Student: What surface does this nanobody cover on its target, a bacterial putative pre-16S rRNA nuclease?

Target: MLQLRVFGVDLGKKRIGAAVMDLEIGLPRPLPAINALGSLAKDAAQVAHLARIEQASAVVLGLPLMEGEETRMSSVVRRFGAEVEALGFPVRYVDESLTSAAAESAMFAAGLKSSERKKRLDSESACQILLRFKESHGE

Starting nanobody: QVQLVESGGGLVQAGGSLRLSCAASGSTIGGYLVGWYRQAPGKQRELVAAIDHVGRTGYADSVKGRFTLSRDNAKNTVYLQMNSLKPEDTAVYYCNVRSPDSYWGQGTQVTVSS

Co-folded model of the target and the binder:
């Protein structure tokens, strides 16, 4: 495809935030969050299925860092990424530091109330991951 | 089902302005990405401008600085202000909502004479 589309993921233990972005337009679209199935392989299959439906050419994962360093959760994300790659999607990683705060701030500025922000936080964090991917790859 | 109706097209001289509207009915569109596309005769439909679920906007390079997209969620409507129009802006302009299926309006013709 001439128009690249990327699928953003905020991996969580119970919930997986999801979003998609056309690189030409550079704006993310949040998707409904996914319930985790207790297995990285099963969760990767869910993500790959949605990425395929959305015609994404790559998956972008948020990498949780603490003071600039990888954590135990970072290792989980990288193993998840390997599962996604095995299903046919190139994987890229971006630093997800403060993406939840940025997601909360964006929703607050848009006028969403607290209860709605809570419901959408995971997928808005995935939107923030995609926006960081765009910034690091030149728009 | 979402139904989209574009309006505000017409004939204008180069350098002029038009304001397009995309009014939605059947469901609210404020939580979704809304895009304006255009298709000139013999060309593929191309994305021109979009506004996302929290009001962030993006524009194709060919229209940056000339077109401004806005949204009025109370009226369930998205607007495209088109300034400094050029003959190459001549096209049918379509509104699109992605959720995740695409819903399209019927389009509105914009003709820019030289």

Tutor: It covers the target loop from Ile25 to Pro30 and nearby helical residues, including Ala110 and Glu124. Numbering runs sequentially along each chain, not by an antibody scheme. All structures and binding outcomes here are predicted, not measured.

Student: Do the binder mutations p.Leu33Tyr and p.Pro100Leu give the target a stronger partner?

Tutor: Yes, a stronger predicted partner, so this design becomes the parent for further mutations. In CDR1, Tyr33 keeps leucine's contacts with target Leu27 and Arg29 and adds Pro28, perhaps because a broad ring covers more of the loop. Leu100 has no stable contact, and the proline had little. The binder also shifts, gaining a backbone hydrogen bond to target Arg120 and losing a salt bridge to target Glu124.

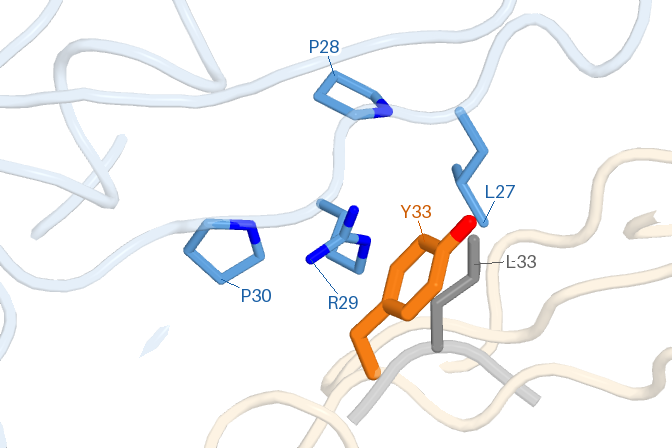
The mutation p.Leu33Tyr, old side chain gray and new orange, with target Leu27 to Pro30 in blue. Throughout, dashed lines are the polar contacts of just the one model drawn; only those that persist from model to model count as bonds in the text.

Student: How does predicted affinity change with p.Tyr32Leu and p.Tyr33Asn?

Tutor: It falls. Leu32 loses tyrosine's packing against target Arg120, and Asn33 only grazes the target loop. Aromatic rings can lie against arginine side chains, which may be what both replacements miss.

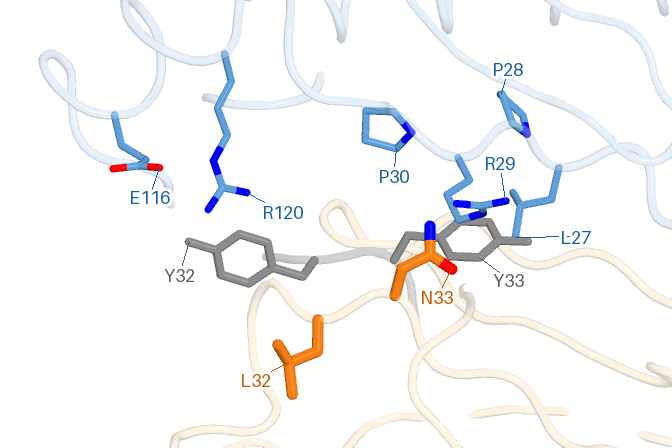
The mutations p.Tyr32Leu and p.Tyr33Asn, with target Leu27 to Pro30 and Arg120.

Student: Is p.Tyr33Ile with p.Arg98Leu a favourable change?

Tutor: No, it is predicted to be strongly unfavourable. In the parent, Tyr33 and Arg98 both rest against target Arg29, the latter despite their like charges. The new design cannot be placed reliably, so there are no contacts to explain the loss.

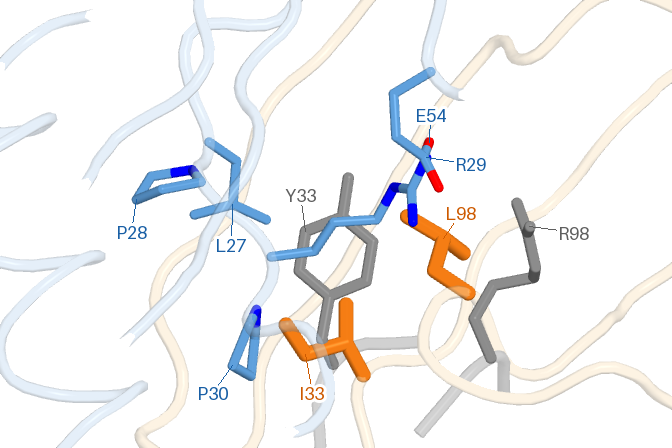
The mutations p.Tyr33Ile and p.Arg98Leu, with target Leu27 to Pro30 and Glu54.

Student: Would p.Tyr33Leu with p.Arg98Leu count as affinity maturation?

Tutor: No, predicted affinity erodes sharply, again without a reliable pose. The starting binder does dock with Leu33, which casts suspicion on a greasy Leu98 near target Arg29, though neither mutation is isolated.

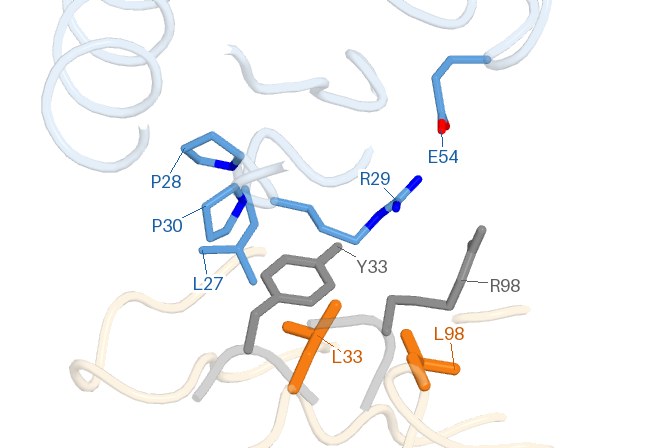
The mutations p.Tyr33Leu and p.Arg98Leu, with target Leu27 to Pro30 and Glu54.

Student: Are p.Gly31Tyr and p.Arg98Ser likely to strengthen binding?

Tutor: Yes, that is the prediction, and this becomes the parent. Tyr31 keeps glycine's backbone hydrogen bond to target Arg120 and adds packing against target Glu116. Ser98 only brushes target Arg29, where arginine presses against it. The added surface, the smaller polar residue or both may help.

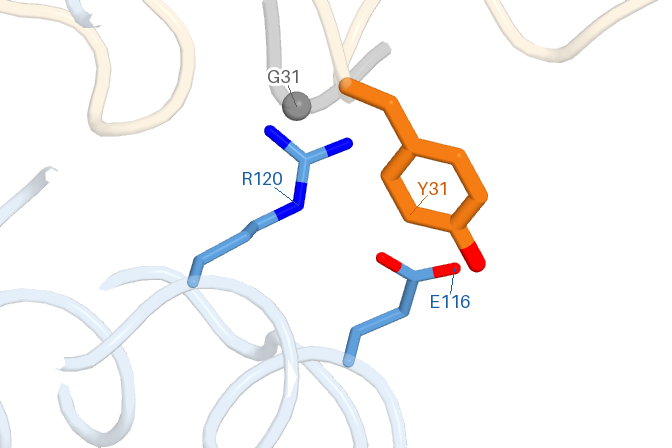
The mutation p.Gly31Tyr, with the old binder overlaid on the new pose, near target Glu116 and Arg120.

Student: What is your verdict on p.Tyr33Ile with p.Leu100Pro?

Tutor: Unfavourable; predicted binding drops steeply. Ile33 retains target Arg29 but loses Leu27 and Pro28, suggesting that a branched chain cannot span the loop as the ring does. The parent's Leu100 now meets target Ile53 and Glu54, and proline gives up those contacts too.

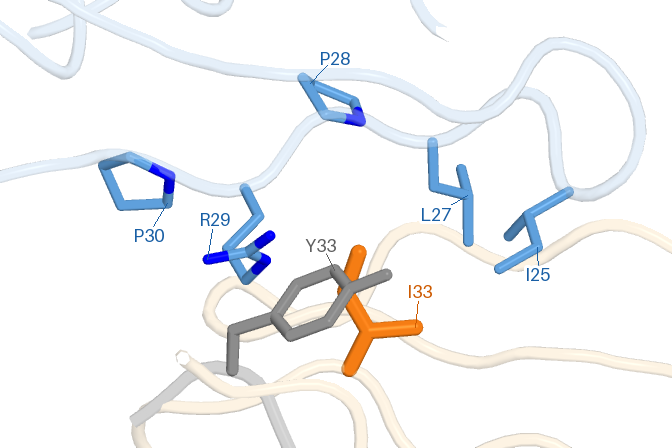
The mutation p.Tyr33Ile, with target Ile25 and Leu27 to Pro30.

Student: Do p.Tyr33Leu and p.Val54Leu make a stronger partner than the parent?

Tutor: No, a far weaker one is predicted. Leu33 loses target Pro28, while the longer Leu54 trades target Met107 and Ala110 for Ala106. Binder Arg56 also loses its salt bridge to target Glu124. Hydrophobicity alone seems a poor substitute for shape.

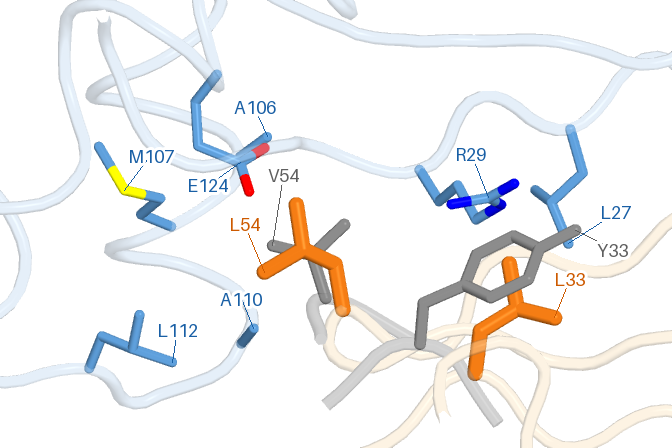
The mutations p.Tyr33Leu and p.Val54Leu, with target Leu27, Arg29, Ala106, Met107 and Ala110.

Student: Describe the effect of p.Asp52Trp with p.His53Leu.

Tutor: Predicted affinity falls a long way. Asp52 touches only target Leu27, whereas Trp52 also reaches Pro28, Glu124, Cys127 and Leu131, and hydrogen-bonds to that glutamate in place of binder His53. Leu53 moves from target Pro30 to Ala106 and Ala110, and binder Tyr31 loses its bond to target Arg120. The bulky indole may win its contacts at its neighbours' expense.

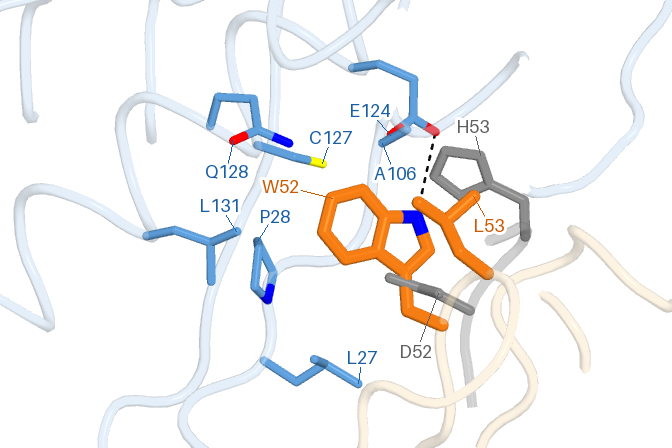
The mutations p.Asp52Trp and p.His53Leu, with target Leu27, Pro28, Ala106, Glu124 and Leu131.

Student: Is p.Val97Leu with p.Leu100Trp favourable for binding?

Tutor: No, it is predicted to be unfavourable. Leu97 loses valine's faint contact with target Arg29, and Trp100 leaves target Ile53 and Glu54 for Pro32. The larger side chains may fit CDR3 less well.

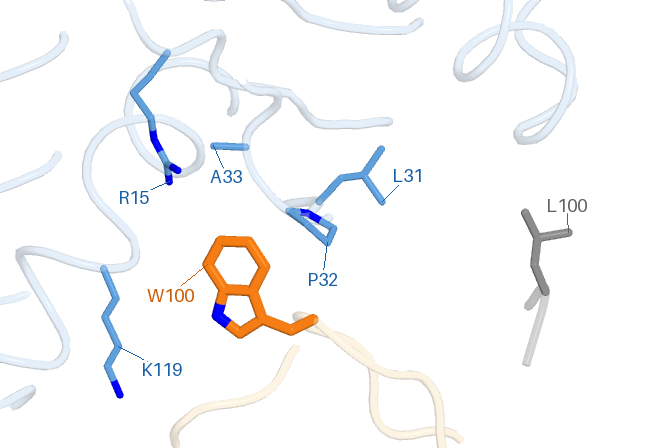
The mutation p.Leu100Trp, with the old binder overlaid on the new pose, near target Leu31, Pro32 and Ala33.

Student: Would p.Val97Ile with p.Ser98Lys mature affinity?

Tutor: No, predicted affinity stays flat, and the parent is kept. Ile97 remains peripheral. Lys98 gains packing and a backbone hydrogen bond with target Arg29, perhaps offset by contacts lost at target Pro30 and Glu54. A positive charge thus seems tolerable here.

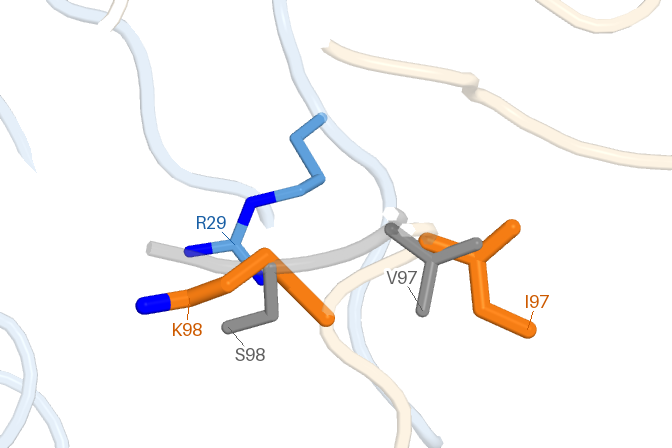
The mutations p.Val97Ile and p.Ser98Lys, with target Arg29.

Student: Are p.Tyr33Ser and p.Tyr59Lys likely to strengthen binding?

Tutor: No, they are expected to weaken it greatly. Little Ser33 only skims the target loop that tyrosine covers. Binder position 59 hardly reaches target Glu24 and Ile25 with either residue, so the missing ring at 33 is the likelier cause.

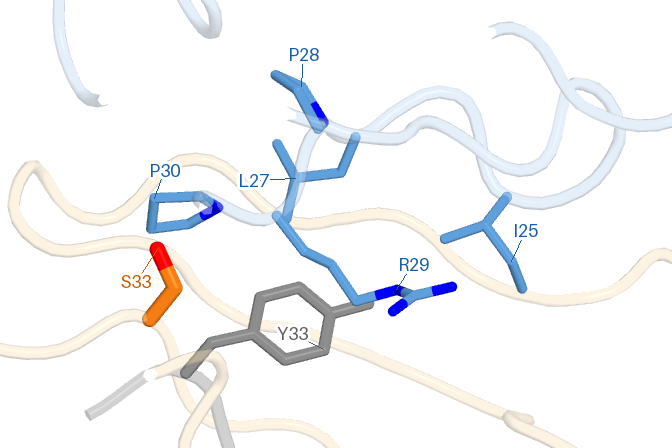
The mutation p.Tyr33Ser, with target Ile25 and Leu27 to Pro30.

Student: What verdict would you give p.Tyr31Leu with p.Ser99Gln?

Tutor: Neutral; predicted binding is flat, and the parent stays. Binder Leu31 keeps both the packing against target Glu116 and the backbone bond to Arg120, so a ring seems unnecessary there. Gln99 loses only serine's glancing contacts with target Arg5 and Arg29.

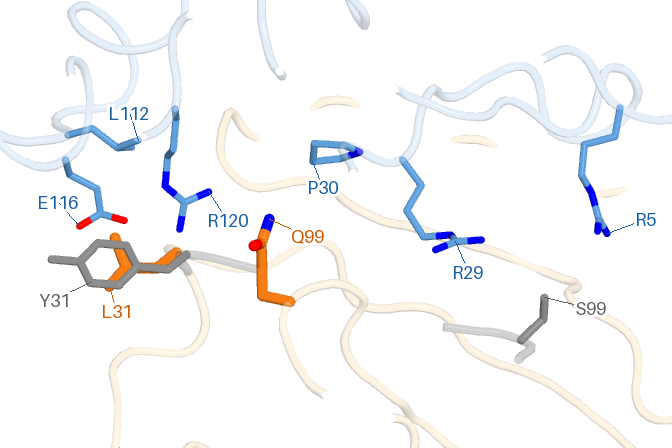
The mutations p.Tyr31Leu and p.Ser99Gln, with target Arg5, Arg29, Glu116 and Arg120.

Student: Do p.Tyr31His and p.Leu100Pro give the target a stronger partner?

Tutor: Yes, a stronger one is predicted, and it becomes the parent. The pose shifts: His31 lies against target Leu112 instead of Glu116, keeping the backbone bond. Pro100 exchanges target Ile53 and Glu54 for Pro30, Leu31, Pro32 and Ser123, a largely nonpolar patch that may suit its compact ring. Binder Tyr37 gains a hydrogen bond to target Arg29, while binder His53 loses its bond to target Glu124. Earlier designs with Pro100 lack this fit, so it appears to depend on context.

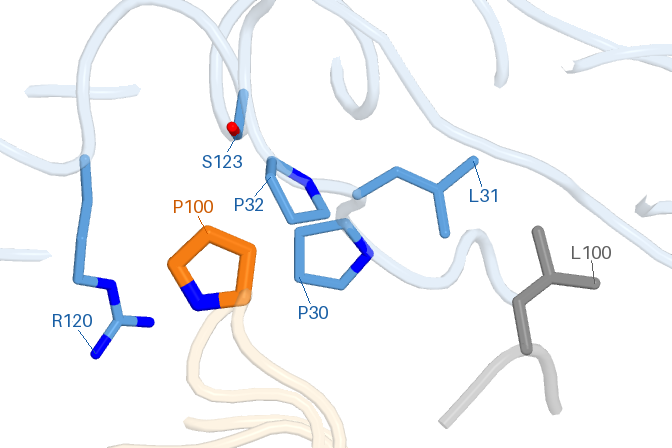
The mutation p.Leu100Pro, with the old binder overlaid on the new pose, near target Pro30, Leu31, Pro32 and Ser123.

Student: What happens to predicted affinity with p.Tyr59Ala and p.Ser98Glu?

Tutor: It falls. The parent's Ser98 now nestles against target Arg29 and Pro30. Glu98 keeps only the arginine, with no salt bridge despite the opposite charge, and binder Tyr37 loses its hydrogen bond. Ala59 stays marginal, so glutamate may be disturbing the fit.

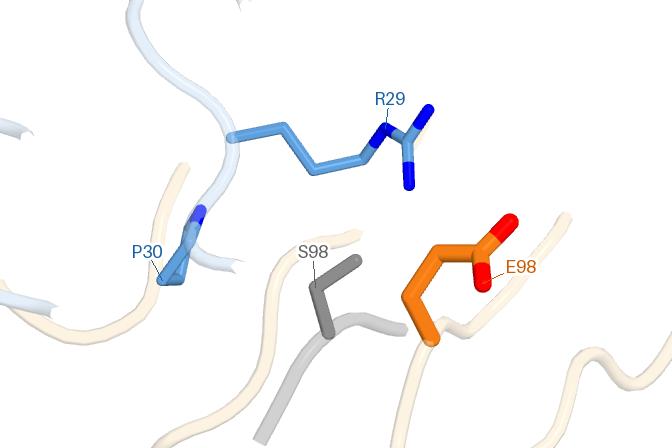
The mutation p.Ser98Glu, with target Arg29 and Pro30.

Student: Is p.Tyr59Phe with p.Ser99Asp a favourable change?

Tutor: It is predicted to be neither favourable nor harmful, and is not kept. Before and after, binder position 59 merely brushes target Glu24 and Ile25, and binder position 99 does the same at target Arg120.

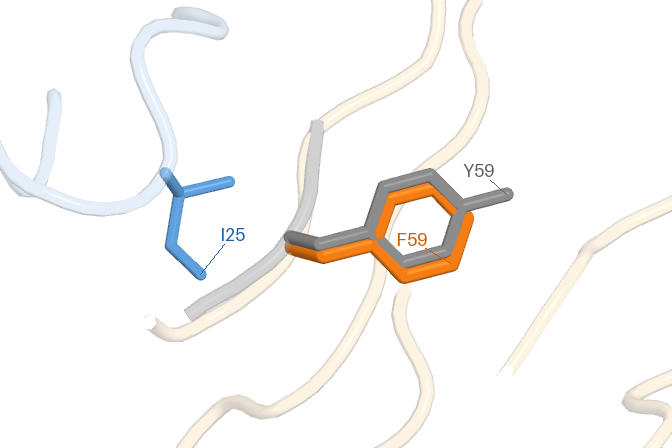
The mutation p.Tyr59Phe, with target Ile25.

Student: Would p.Tyr32Lys with p.Ser98Trp be affinity-maturing?

Tutor: No, predicted affinity erodes. Lys32 loses tyrosine's contact with target Arg120, whose charge it shares. Trp98 keeps target Arg29 but loses Pro30, and the hydrogen bond from binder Tyr37 disappears, possibly through crowding.

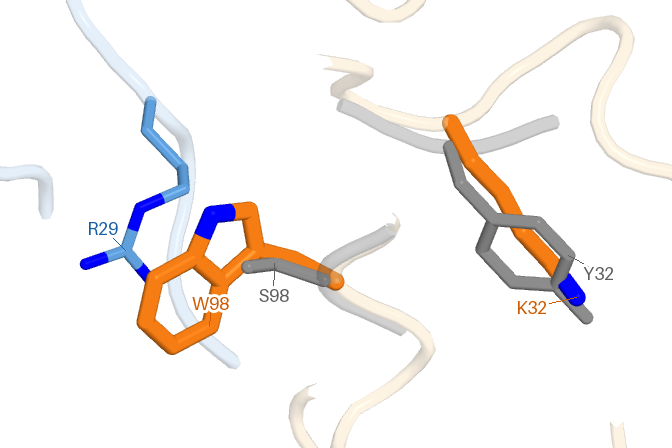
The mutations p.Tyr32Lys and p.Ser98Trp, with the old binder overlaid on the new pose, and target Arg29.

Student: Are p.Tyr32Asp and p.Tyr59Ile likely to strengthen binding?

Tutor: No, they are expected to weaken it. Asp32 replaces ring packing against target Arg120 with a salt bridge, while Ile59 remains at the fringe. Charged groups pay to shed water, so the bridge may be worth less than the ring, though Ile59 could share the blame.

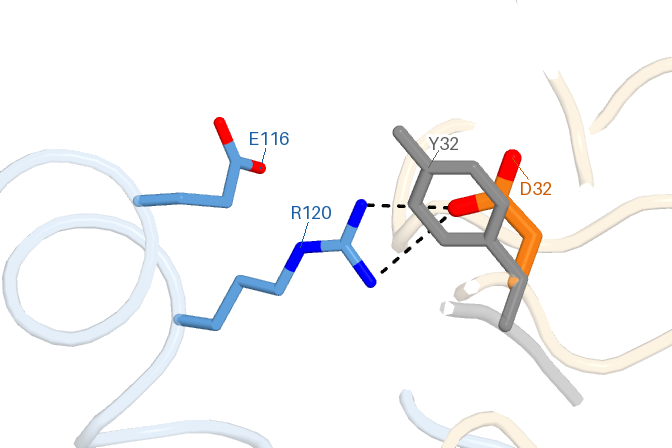
The mutation p.Tyr32Asp, with target Glu116 and Arg120.

Student: Which design is best overall?

Tutor: The one carrying p.Gly31His, p.Leu33Tyr and p.Arg98Ser relative to the start, with Pro100 restored. It is predicted to bind far better than the starting nanobody, and its interface is modelled with confidence.

Its sequence: QVQLVESGGGLVQAGGSLRLSCAASGSTIGHYYVGWYRQAPGKQRELVAAIDHVGRTGYADSVKGRFTLSRDNAKNTVYLQMNSLKPEDTAVYYCNVSSPDSYWGQGTQVTVSS

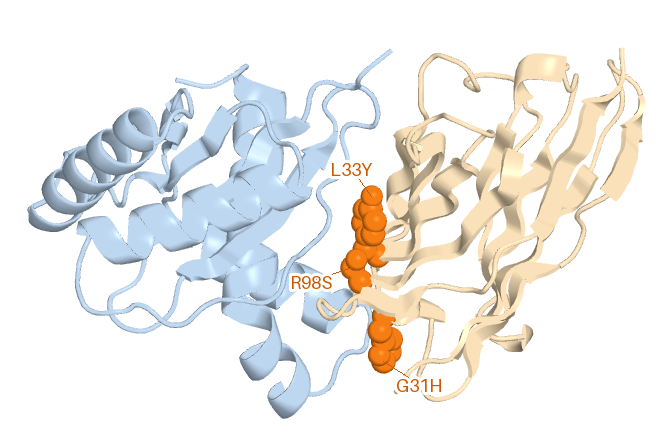
The whole final complex, target pale blue and binder pale orange, with side chains that differ from the start as orange spheres.

Student: So what does this target want from a binder?

Tutor: Above all, the predictions favour binder Tyr33 spread across target Leu27 to Pro30, along with binder Tyr32 against target Arg120. Every design replacing either ring fares worse, although always alongside another mutation. They also favour a small polar Ser98 beside target Arg29, and His31 together with Pro100, the histidine bonding to target Arg120 through its backbone and the proline covering target Pro30 to Pro32. In CDR2, they favour keeping Asp52, His53 and Val54 against target Leu27 and the helix bearing Ala106 to Ala110.

They argue against aliphatic or small polar residues at binder positions 32 and 33, extra bulk at 52 and 54, and assuming that an opposite charge beside a target arginine must help.